# Substitutions in a minibinder against a Bacillota NUDIX domain-containing protein

Target sequence: MICEVYDLNRLKTYKYVVIIAKYHGKWILCKHKERDTWETAGGHIELGETPLDAAKRELFEETGAVSFDIKPIFDYWAADKTSDVNGSEANGMVFYADIKKLGDLPESEMEKVRCFETLPSNLTYKDITPKLFQHLDKNFKHLLSV

Starting binder sequence: ESLFDRGKRRLERHLAAGLLTEADFRAFEQFLSAEADDEALAFFLRVLERRIRRRAERRARARQ

Predicted starting complex, target first:
Amino acid sequence: MICEVYDLNRLKTYKYVVIIAKYHGKWILCKHKERDTWETAGGHIELGETPLDAAKRELFEETGAVSFDIKPIFDYWAADKTSDVNGSEANGMVFYADIKKLGDLPESEMEKVRCFETLPSNLTYKDITPKLFQHLDKNFKHLLSV
Amino acid sequence: ESLFDRGKRRLERHLAAGLLTEADFRAFEQFLSAEADDEALAFFLRVLERRIRRRAERRARARQ
């Protein structure tokens, strides 16, 4: 799996959004009902949505966040290294969110959310998620101040 | 009628019609109760109506 990060708005089209979110100073991650792994909130941009619309929707739907600040920070692209045979590419926009209030989880593919001081080892997208968090920490530290 | 009152009435109507799960009802009610400005409430309504439309479509297909 190859993952590359880009400055915001460098991609021509966007298929996905990813939301790196904090709640009370810790990273909030989601557990899919069918997996034993943790992932960021995110998903497909749907017809008629801007990337920001999709990010707000996915954040609420996958974490139950009911009050938050959210902004786009950078782009990413990822592909399977065997993508020349029915592989797929993911091109998306990464958002940073600061959740102020968290409610109950709506009906979704996610089972639950949890807060982490540092990323867990069992990540759903282990070739992507660490790279996004490293880029955030390296280039967007000013967003992480309290 | 305020956007808050409209949102509340829609939640109750859709729950009674079986177009919302209990989990959705609680989550949307908490969102509605937490937000005061019109932009957030308008966003709430768009997300709610989209989920309702999808559930109604699933019910219609299941009866065929």
């Amino acid at each position: 799996m190859i993952c590359e990060v880009y400055d915001l708005n460098r991609l021509k089209t966007y298929k996905y959004v990813v939301i790196i979110a904090k709640y009370h100073g810790k990273w909030i991650l989601c557990k899919h009902k069918e997996r034993d792994t943790w992932e960021t909130a995110g998903g497909h941009i749907e017809l008629g949505e801007t990337p920001l619309d999709a990010a707000k929707r996915e954040l609420f739907e996958e974490t139950g966040a009911v009050s938050f600040d959210i902004k786009p920070i950078f782009d990413y692209w990822a592909a399977d290294k065997t993508s020349d045979v029915n592989g797929s590419e993911a091109n998306g926009m990464v958002f940073y969110a600061d959740i102020k209030k968290l409610g109950d989880l709506p009906e979704s593919e996610m089972e639950k959310v949890r807060c982490f001081e540092t990323l867990p080892s069992n990540l759903t997208y282990k070739d992507i998620t660490p790279k996004l968090f490293q880029h955030l920490d390296k280039n967007f530290k000013h967003l992480l101040s309290v | 009628e305020s956007l808050f009152d409209r949102g509340k009435r829609r939640l109750e109507r859709h729950l009674a019609a079986g177009l919302l799960t209990e989990a959705d009802f609680r989550a949307f009610e908490q969102f509605l109760s937490a937000e005061a400005d019109d932009e957030a409430l308008a966003f709430f309504l768009r997300v709610l109506e989209r989920r309702i439309r999808r559930r109604a479509e699933r019910r219609a297909r299941a009866r065929q």

All structures and binding effects here are computed predictions, and none has been tested experimentally.

## D24->Y, R46->N and R50->K

This mutant ranks far below the starting design, our first reference, and cannot be placed reliably on the target. In the reference, binder D24 in helix 2 hydrogen-bonds to the backbone of target E107. In helix 3, binder R46 only grazes target D53, while R50 lies against target R57 and forms a salt bridge with target E46. Lysine keeps that positive charge but lacks arginine's broad, flat tip, and tyrosine is much bulkier than aspartate. Either could matter, but the effects cannot be separated.

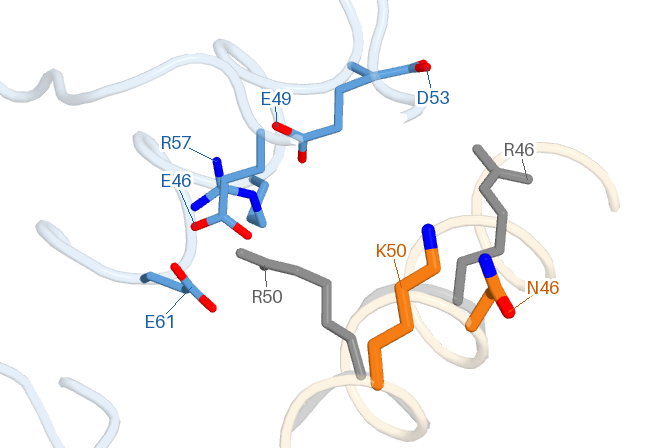
R50->K and R46->N laid onto the reference pose near target E46, E49, D53, R57 and E61, with old side chains gray, new ones orange and target residues blue. Each close-up shows one of several predicted models, with close polar atoms joined by dashes; some don't hold up in repeat predictions, and the text doesn't count them.

## D24->N, R26->E and F28->Y

Predicted affinity falls sharply, and no dependable binding mode emerges. In the reference's helix 2, R26 pairs with target D104 and F28 rests on target F60. Glutamate would replace an attraction with a repulsion, tyrosine adds a hydroxyl to a nonpolar contact, and asparagine removes the charge facing target E107. The charge reversal is a plausible cause, though unproven.

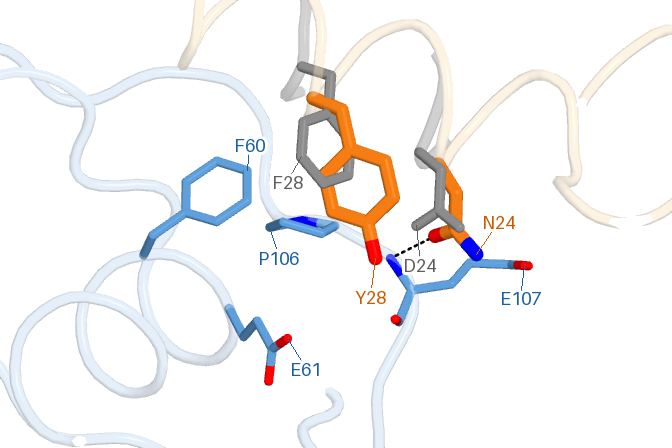
D24->N and F28->Y with target F60, E61, P106 and E107.

## S33->G

The calculation strongly disfavors this substitution. Neither serine nor glycine at this helix 2 position makes a lasting contact with the target, yet the packing shifts. Binder F28 and F31 leave target F60, and A34 leaves target V66. From helix 3, F44 and V47 move onto target F60 and F43 reaches target D53. Glycine is a poor helix former, so it may loosen the end of helix 2.

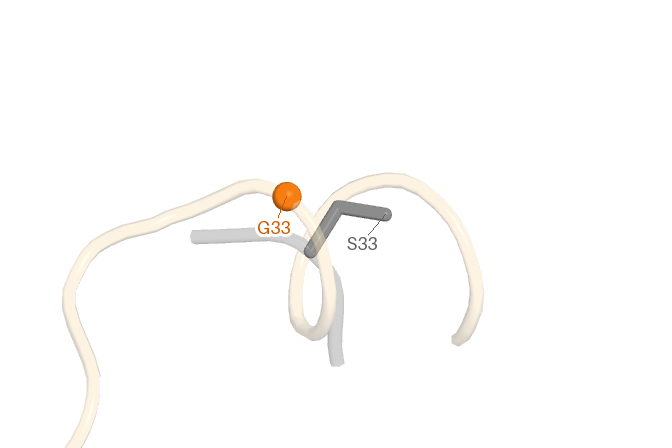
S33->G, with no target residue close enough to be drawn.

## D24->S, S33->G and R51->Q

The mutant scores far below the reference, and its position on the target is uncertain. It includes the glycine that was costly alone and alters both binder residues that hydrogen-bond to the backbone of target E107, D24 and R51. The latter, in helix 3, also forms a salt bridge with target E61, which neutral glutamine cannot supply.

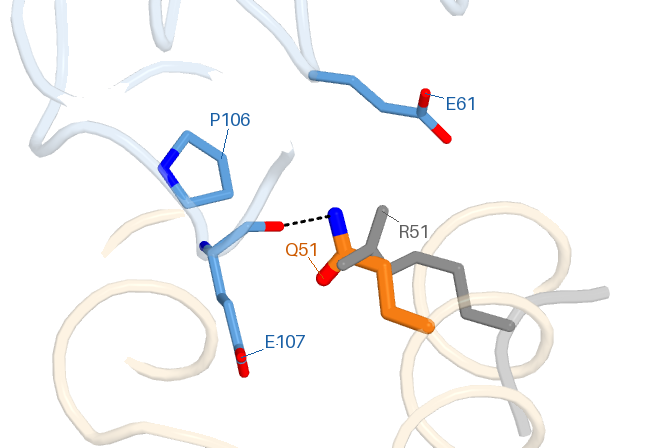
R51->Q with target E61, P106 and E107.

## A27->I, R46->Q and R50->L

This combination ranks much lower and yields no trustworthy complex. Binder A27, in helix 2, fits against target F60 and P106, where a branched isoleucine may be too large. Leucine at 50 cannot keep the salt bridge to target E46, whereas binder R46 has little contact to lose. Crowding and lost charge pairing are both reasonable suspects.

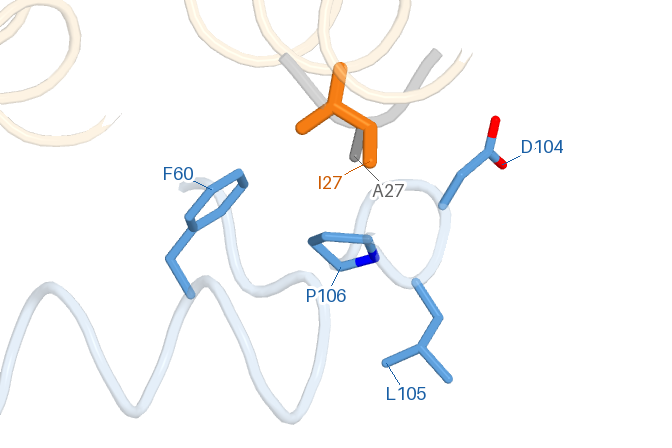
A27->I with target F60, D104, L105 and P106.

## A36->V

Predicted affinity rises, and this mutant becomes the reference. Position 36 lies in the loop between binder helices 2 and 3, and neither residue touches the target consistently. The new contacts appear at binder V47, which now packs against target F60 and E61. Valine restricts the backbone more than alanine and may help seat helix 3, although the contacts do not reveal how.

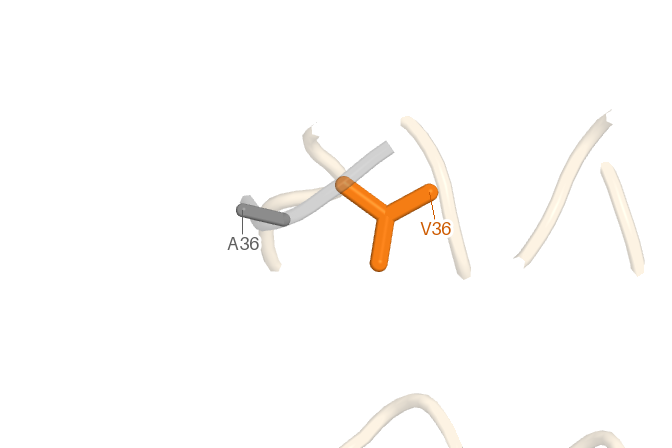
A36->V, with no target residue near enough to show.

## Q30->N

The mutant scores below the reference. Binder Q30 reaches from helix 2 to a target loop, lying against G103 and D104 and hydrogen-bonding to both the side chain and backbone of D104. Asparagine, one methylene shorter, keeps the G103 contact and the side-chain bond but loses the rest. Binder F31 and V47 also slip off target F60, while F44 moves onto it. The site appears to need glutamine's reach as well as its amide.

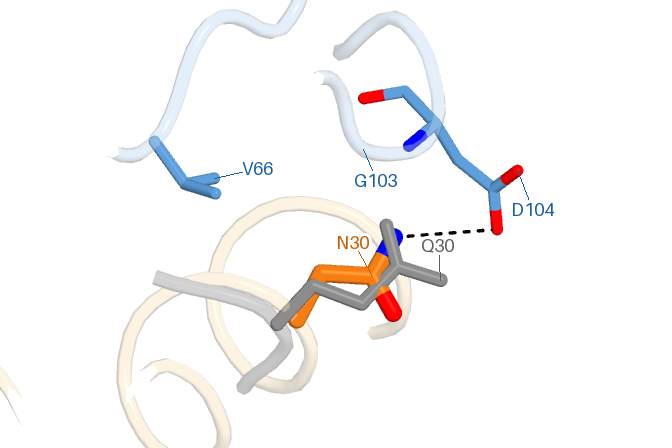
Q30->N with target V66, G103 and D104.

## R51->Y, R54->E and R55->I

The calculation ranks this mutant far lower and finds no reliable pose. In the reference, these helix 3 arginines each pair with a target glutamate: R51 with E61, R54 with E46 and R55 with E107. Tyrosine and isoleucine remove the charge, and glutamate reverses it. This acidic surface probably wants a basic partner, though no single arginine is shown to be essential.

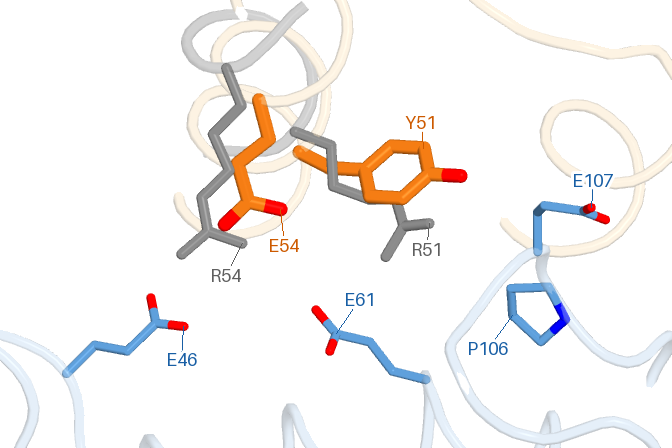
R51->Y and R54->E with target E46, E61, P106 and E107.

## D24->E, Q30->N and R46->E

Predicted affinity drops steeply, leaving no credible bound arrangement. The shorter amide at binder position 30 was already unfavorable alone. Glutamate at 24 could push negative charge closer to target E107, and glutamate at 46 puts an acid near target D53. Those repulsions may add to the loss.

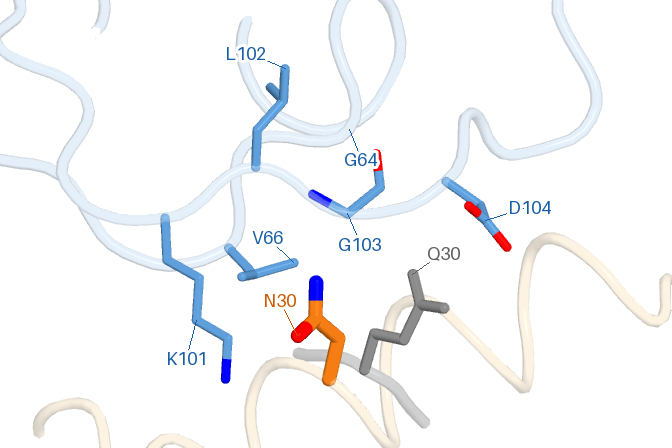
Q30->N laid onto the reference pose, with target G64, V66, K101, L102, G103 and D104.

## D24->S

This substitution is disfavored. On paper it looks helpful: serine keeps the hydrogen bond to the backbone of target E107 and removes a negative charge beside that glutamate. Binder T21 even gains a contact with the same residue. The interface contacts do not explain the decline, so aspartate may have a role within the binder itself.

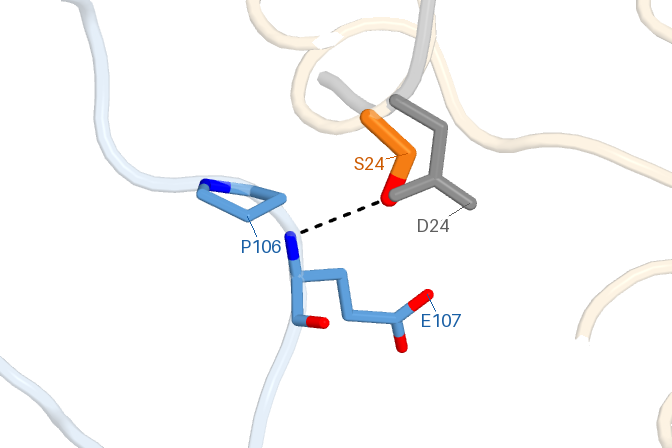
D24->S with target P106 and E107.

## A27->V, A34->G and R50->I

The mutant ranks well below the reference, by a large margin. Binder V27 keeps alanine's contacts with target F60 and P106 and adds D104, but nearby Q30 loses its packing and backbone hydrogen bond there, which suggests crowding. Loop residue G34 gives up the contact with target V66. Binder I50 still touches target R57 but cannot form arginine's salt bridges to E46 and E61. New packing by binder T21 and F44 does not make up the difference.

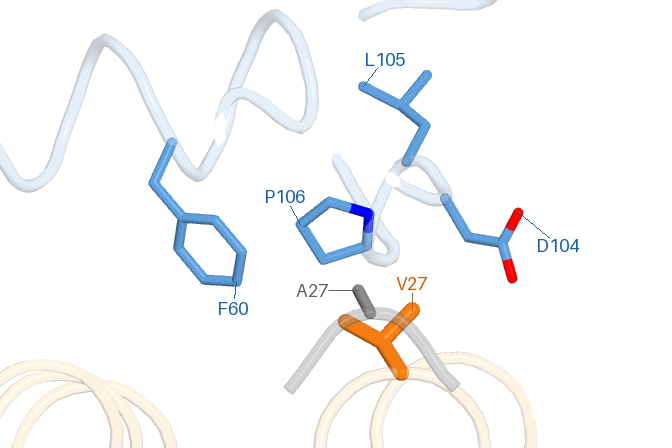
A27->V with target F60, D104, L105 and P106.

## R26->K, F31->V and E39->Q

This mutant scores above the reference and replaces it. Binder position 26 only brushes target D104, before and after. V31 retains the contacts with target F60 and V66, and binder F44 now packs on both, perhaps using room left by the smaller side chain. Binder T21 also reaches target E107. The gain comes even though Q39, in helix 3, loses the salt bridge to target K56, and binder A34 and V47 leave target V66 and E61, respectively. Better nonpolar packing may be responsible, but no one substitution can be credited.

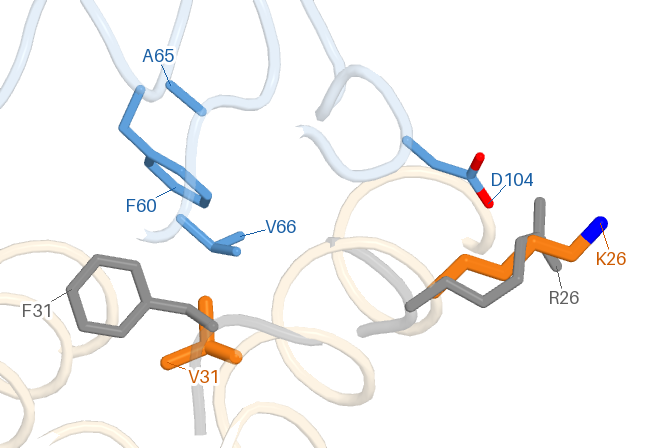
F31->V and R26->K with target F60, A65, V66 and D104.

## D24->S, K26->R and R63->A

Predicted affinity falls. Binder R26 forms a salt bridge with target D104, S24 keeps the bond to the backbone of target E107, and position 63, late in helix 3, stays clear of the interface. Binder R50 trades target E61 for E49 and R55 pairs with target E107, but F44 leaves target V66 and V47 leaves target F60. The extra charge pairs may not cover that lost packing, and D24->S was already unfavorable alone.

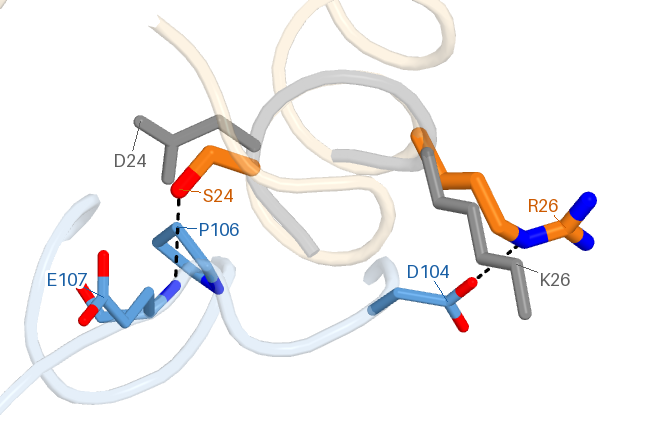
D24->S and K26->R with target D104, P106 and E107.

## D24->S, Q30->N and V31->F

The calculation heavily disfavors this set and cannot settle on a pose. The binder substitutions at 24 and 30 each ranked lower alone, and together they alter helix 2's hold on the target loop at both D104 and E107. That could account for the result, so it says little about returning phenylalanine to the F60 and V66 patch.

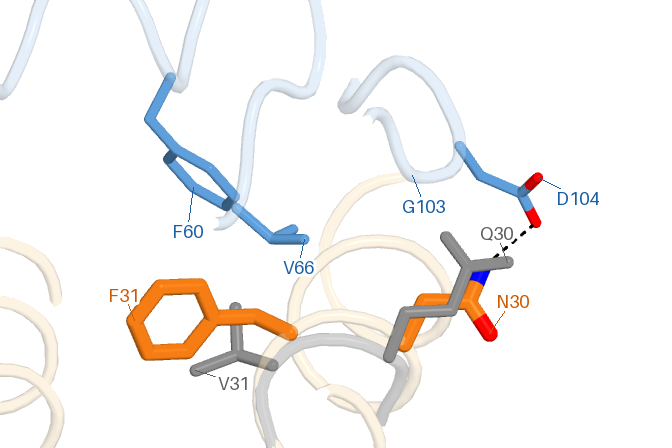
Q30->N and V31->F with target F60, V66, G103 and D104.

## V31->F, L32->E and A40->E

The mutant ranks higher and is carried forward as the reference. Binder F31 covers target F60 and V66 as valine did, and E32 has no regular target partner. E40, early in helix 3, forms a salt bridge with target K56, which alanine could not do. Binder S33 gains a hydrogen bond to target K101, and Q30 and A34 settle against target V66. In exchange, binder F28 leaves target F60, F44 leaves target V66, and Q30 loses its bond to the D104 backbone. The new salt bridge is an appealing explanation, but it is not isolated here.

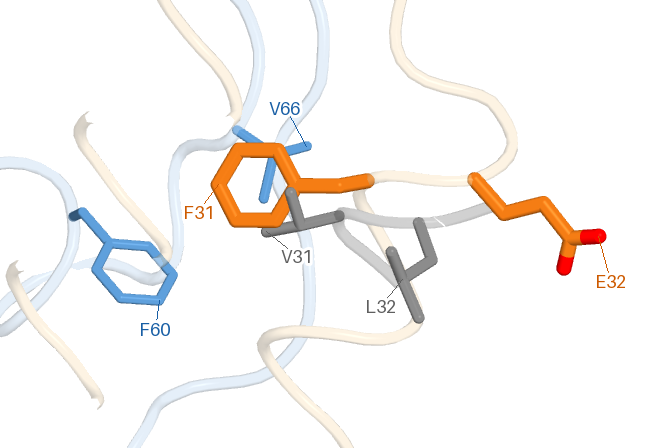
V31->F and L32->E with target F60 and V66.

## F31->L, E40->D and R54->N

This mutant scores far lower. Binder L31 holds target V66 but misses F60. D40 keeps the charge yet no longer pairs with target K56, presumably because it is too short, and N54 gives up the salt bridge to target E46. Binder S33 also loses its bond to target K101, although the A34 backbone picks one up. Even chemically conservative substitutions can miss their partners.

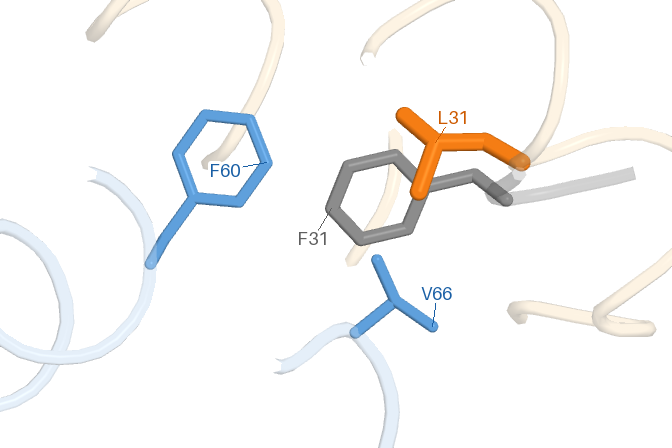
F31->L with target F60 and V66.

## E40->P

Predicted affinity falls a long way. The salt bridge from binder position 40 to target K56 disappears, with no other contact changing. This supports a role for the glutamate, but proline also lacks a backbone NH and could strain the start of helix 3. Earlier references managed with alanine here, so charge may be only part of the cost.

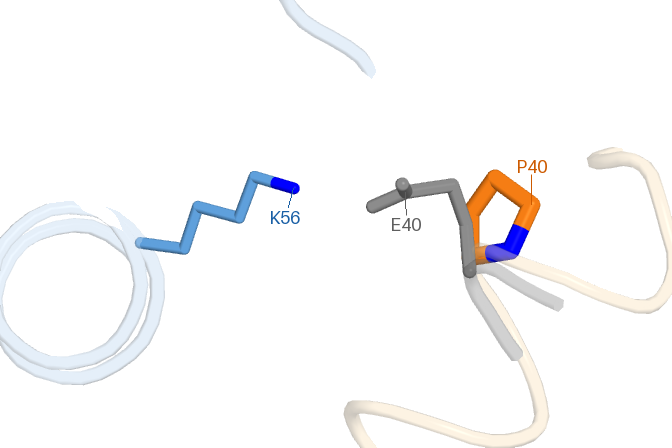
E40->P with target K56.

## F31->L, A34->L and E40->L

The combination is strongly disfavored. Binder L31 again misses target F60, and A27 comes off it too. L34 keeps the contact with target V66 and adds a backbone hydrogen bond to K101. L40 merely skims target V66, S67 and F68 instead of pairing with K56. Despite some new contacts elsewhere, the leucines seem a poor exchange for that salt bridge and the coverage of F60.

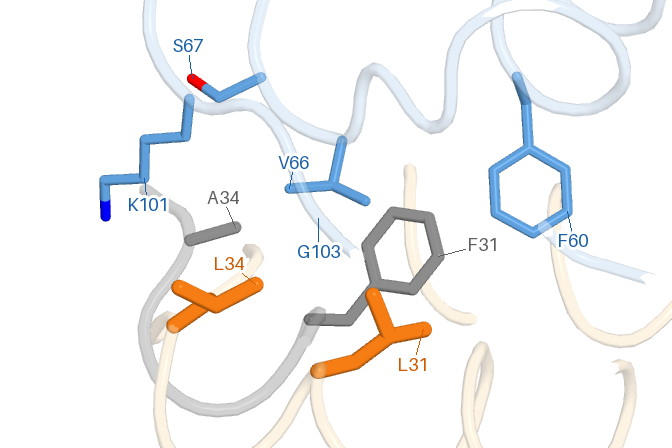
A34->L and F31->L with target F60, V66, S67, K101 and G103.

## What this target wants from a binder

The best design overall is the V31->F, L32->E and A40->E mutant. It ranks far above the start and has a confidently predicted interface. Its net substitutions are R26->K, L32->E, A36->V, E39->Q and A40->E.

Final binder sequence: ESLFDRGKRRLERHLAAGLLTEADFKAFEQFESAEVDDQELAFFLRVLERRIRRRAERRARARQ

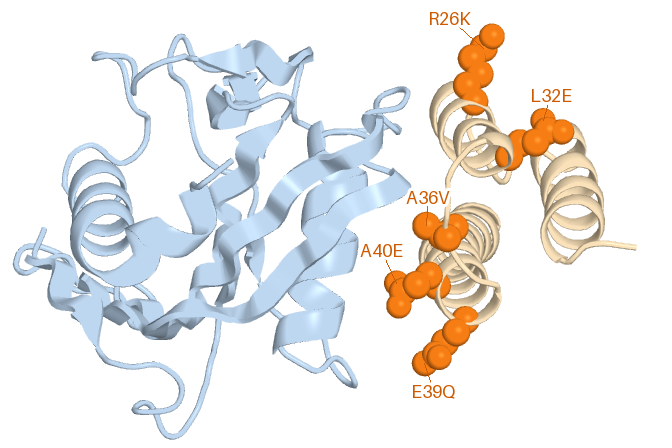
The whole final complex, with the target pale blue, the binder pale orange and side chains that differ from the start as orange spheres.

The predictions favor a nonpolar center built around target F60, contacted by binder A27, F31, F44 and L48, with F43 and V47 packing alongside on target R57. Position 27 seems best kept small. Position 31 accepts phenylalanine or valine, both of which touch target F60 and V66. Leucine misses F60, though it appears only alongside other substitutions.

Around that center, the calculation favors polar side chains with enough reach: binder Q30 for target D104, E40 for target K56, and R50, R51 and R54 for the acidic patch of target E46, E49 and E61. The evidence for the arginines comes only from combined substitutions. Aspartate is preferred to serine at binder position 24, despite the neighboring target E107.

Residues that shape the binder appear to count as well. Valine is favored at loop position 36, and it touches target S67 in the final model. The predictions argue against glycine at 33, proline at 40, shortening Q30, and stripping positive charge from the target-facing side of helix 3.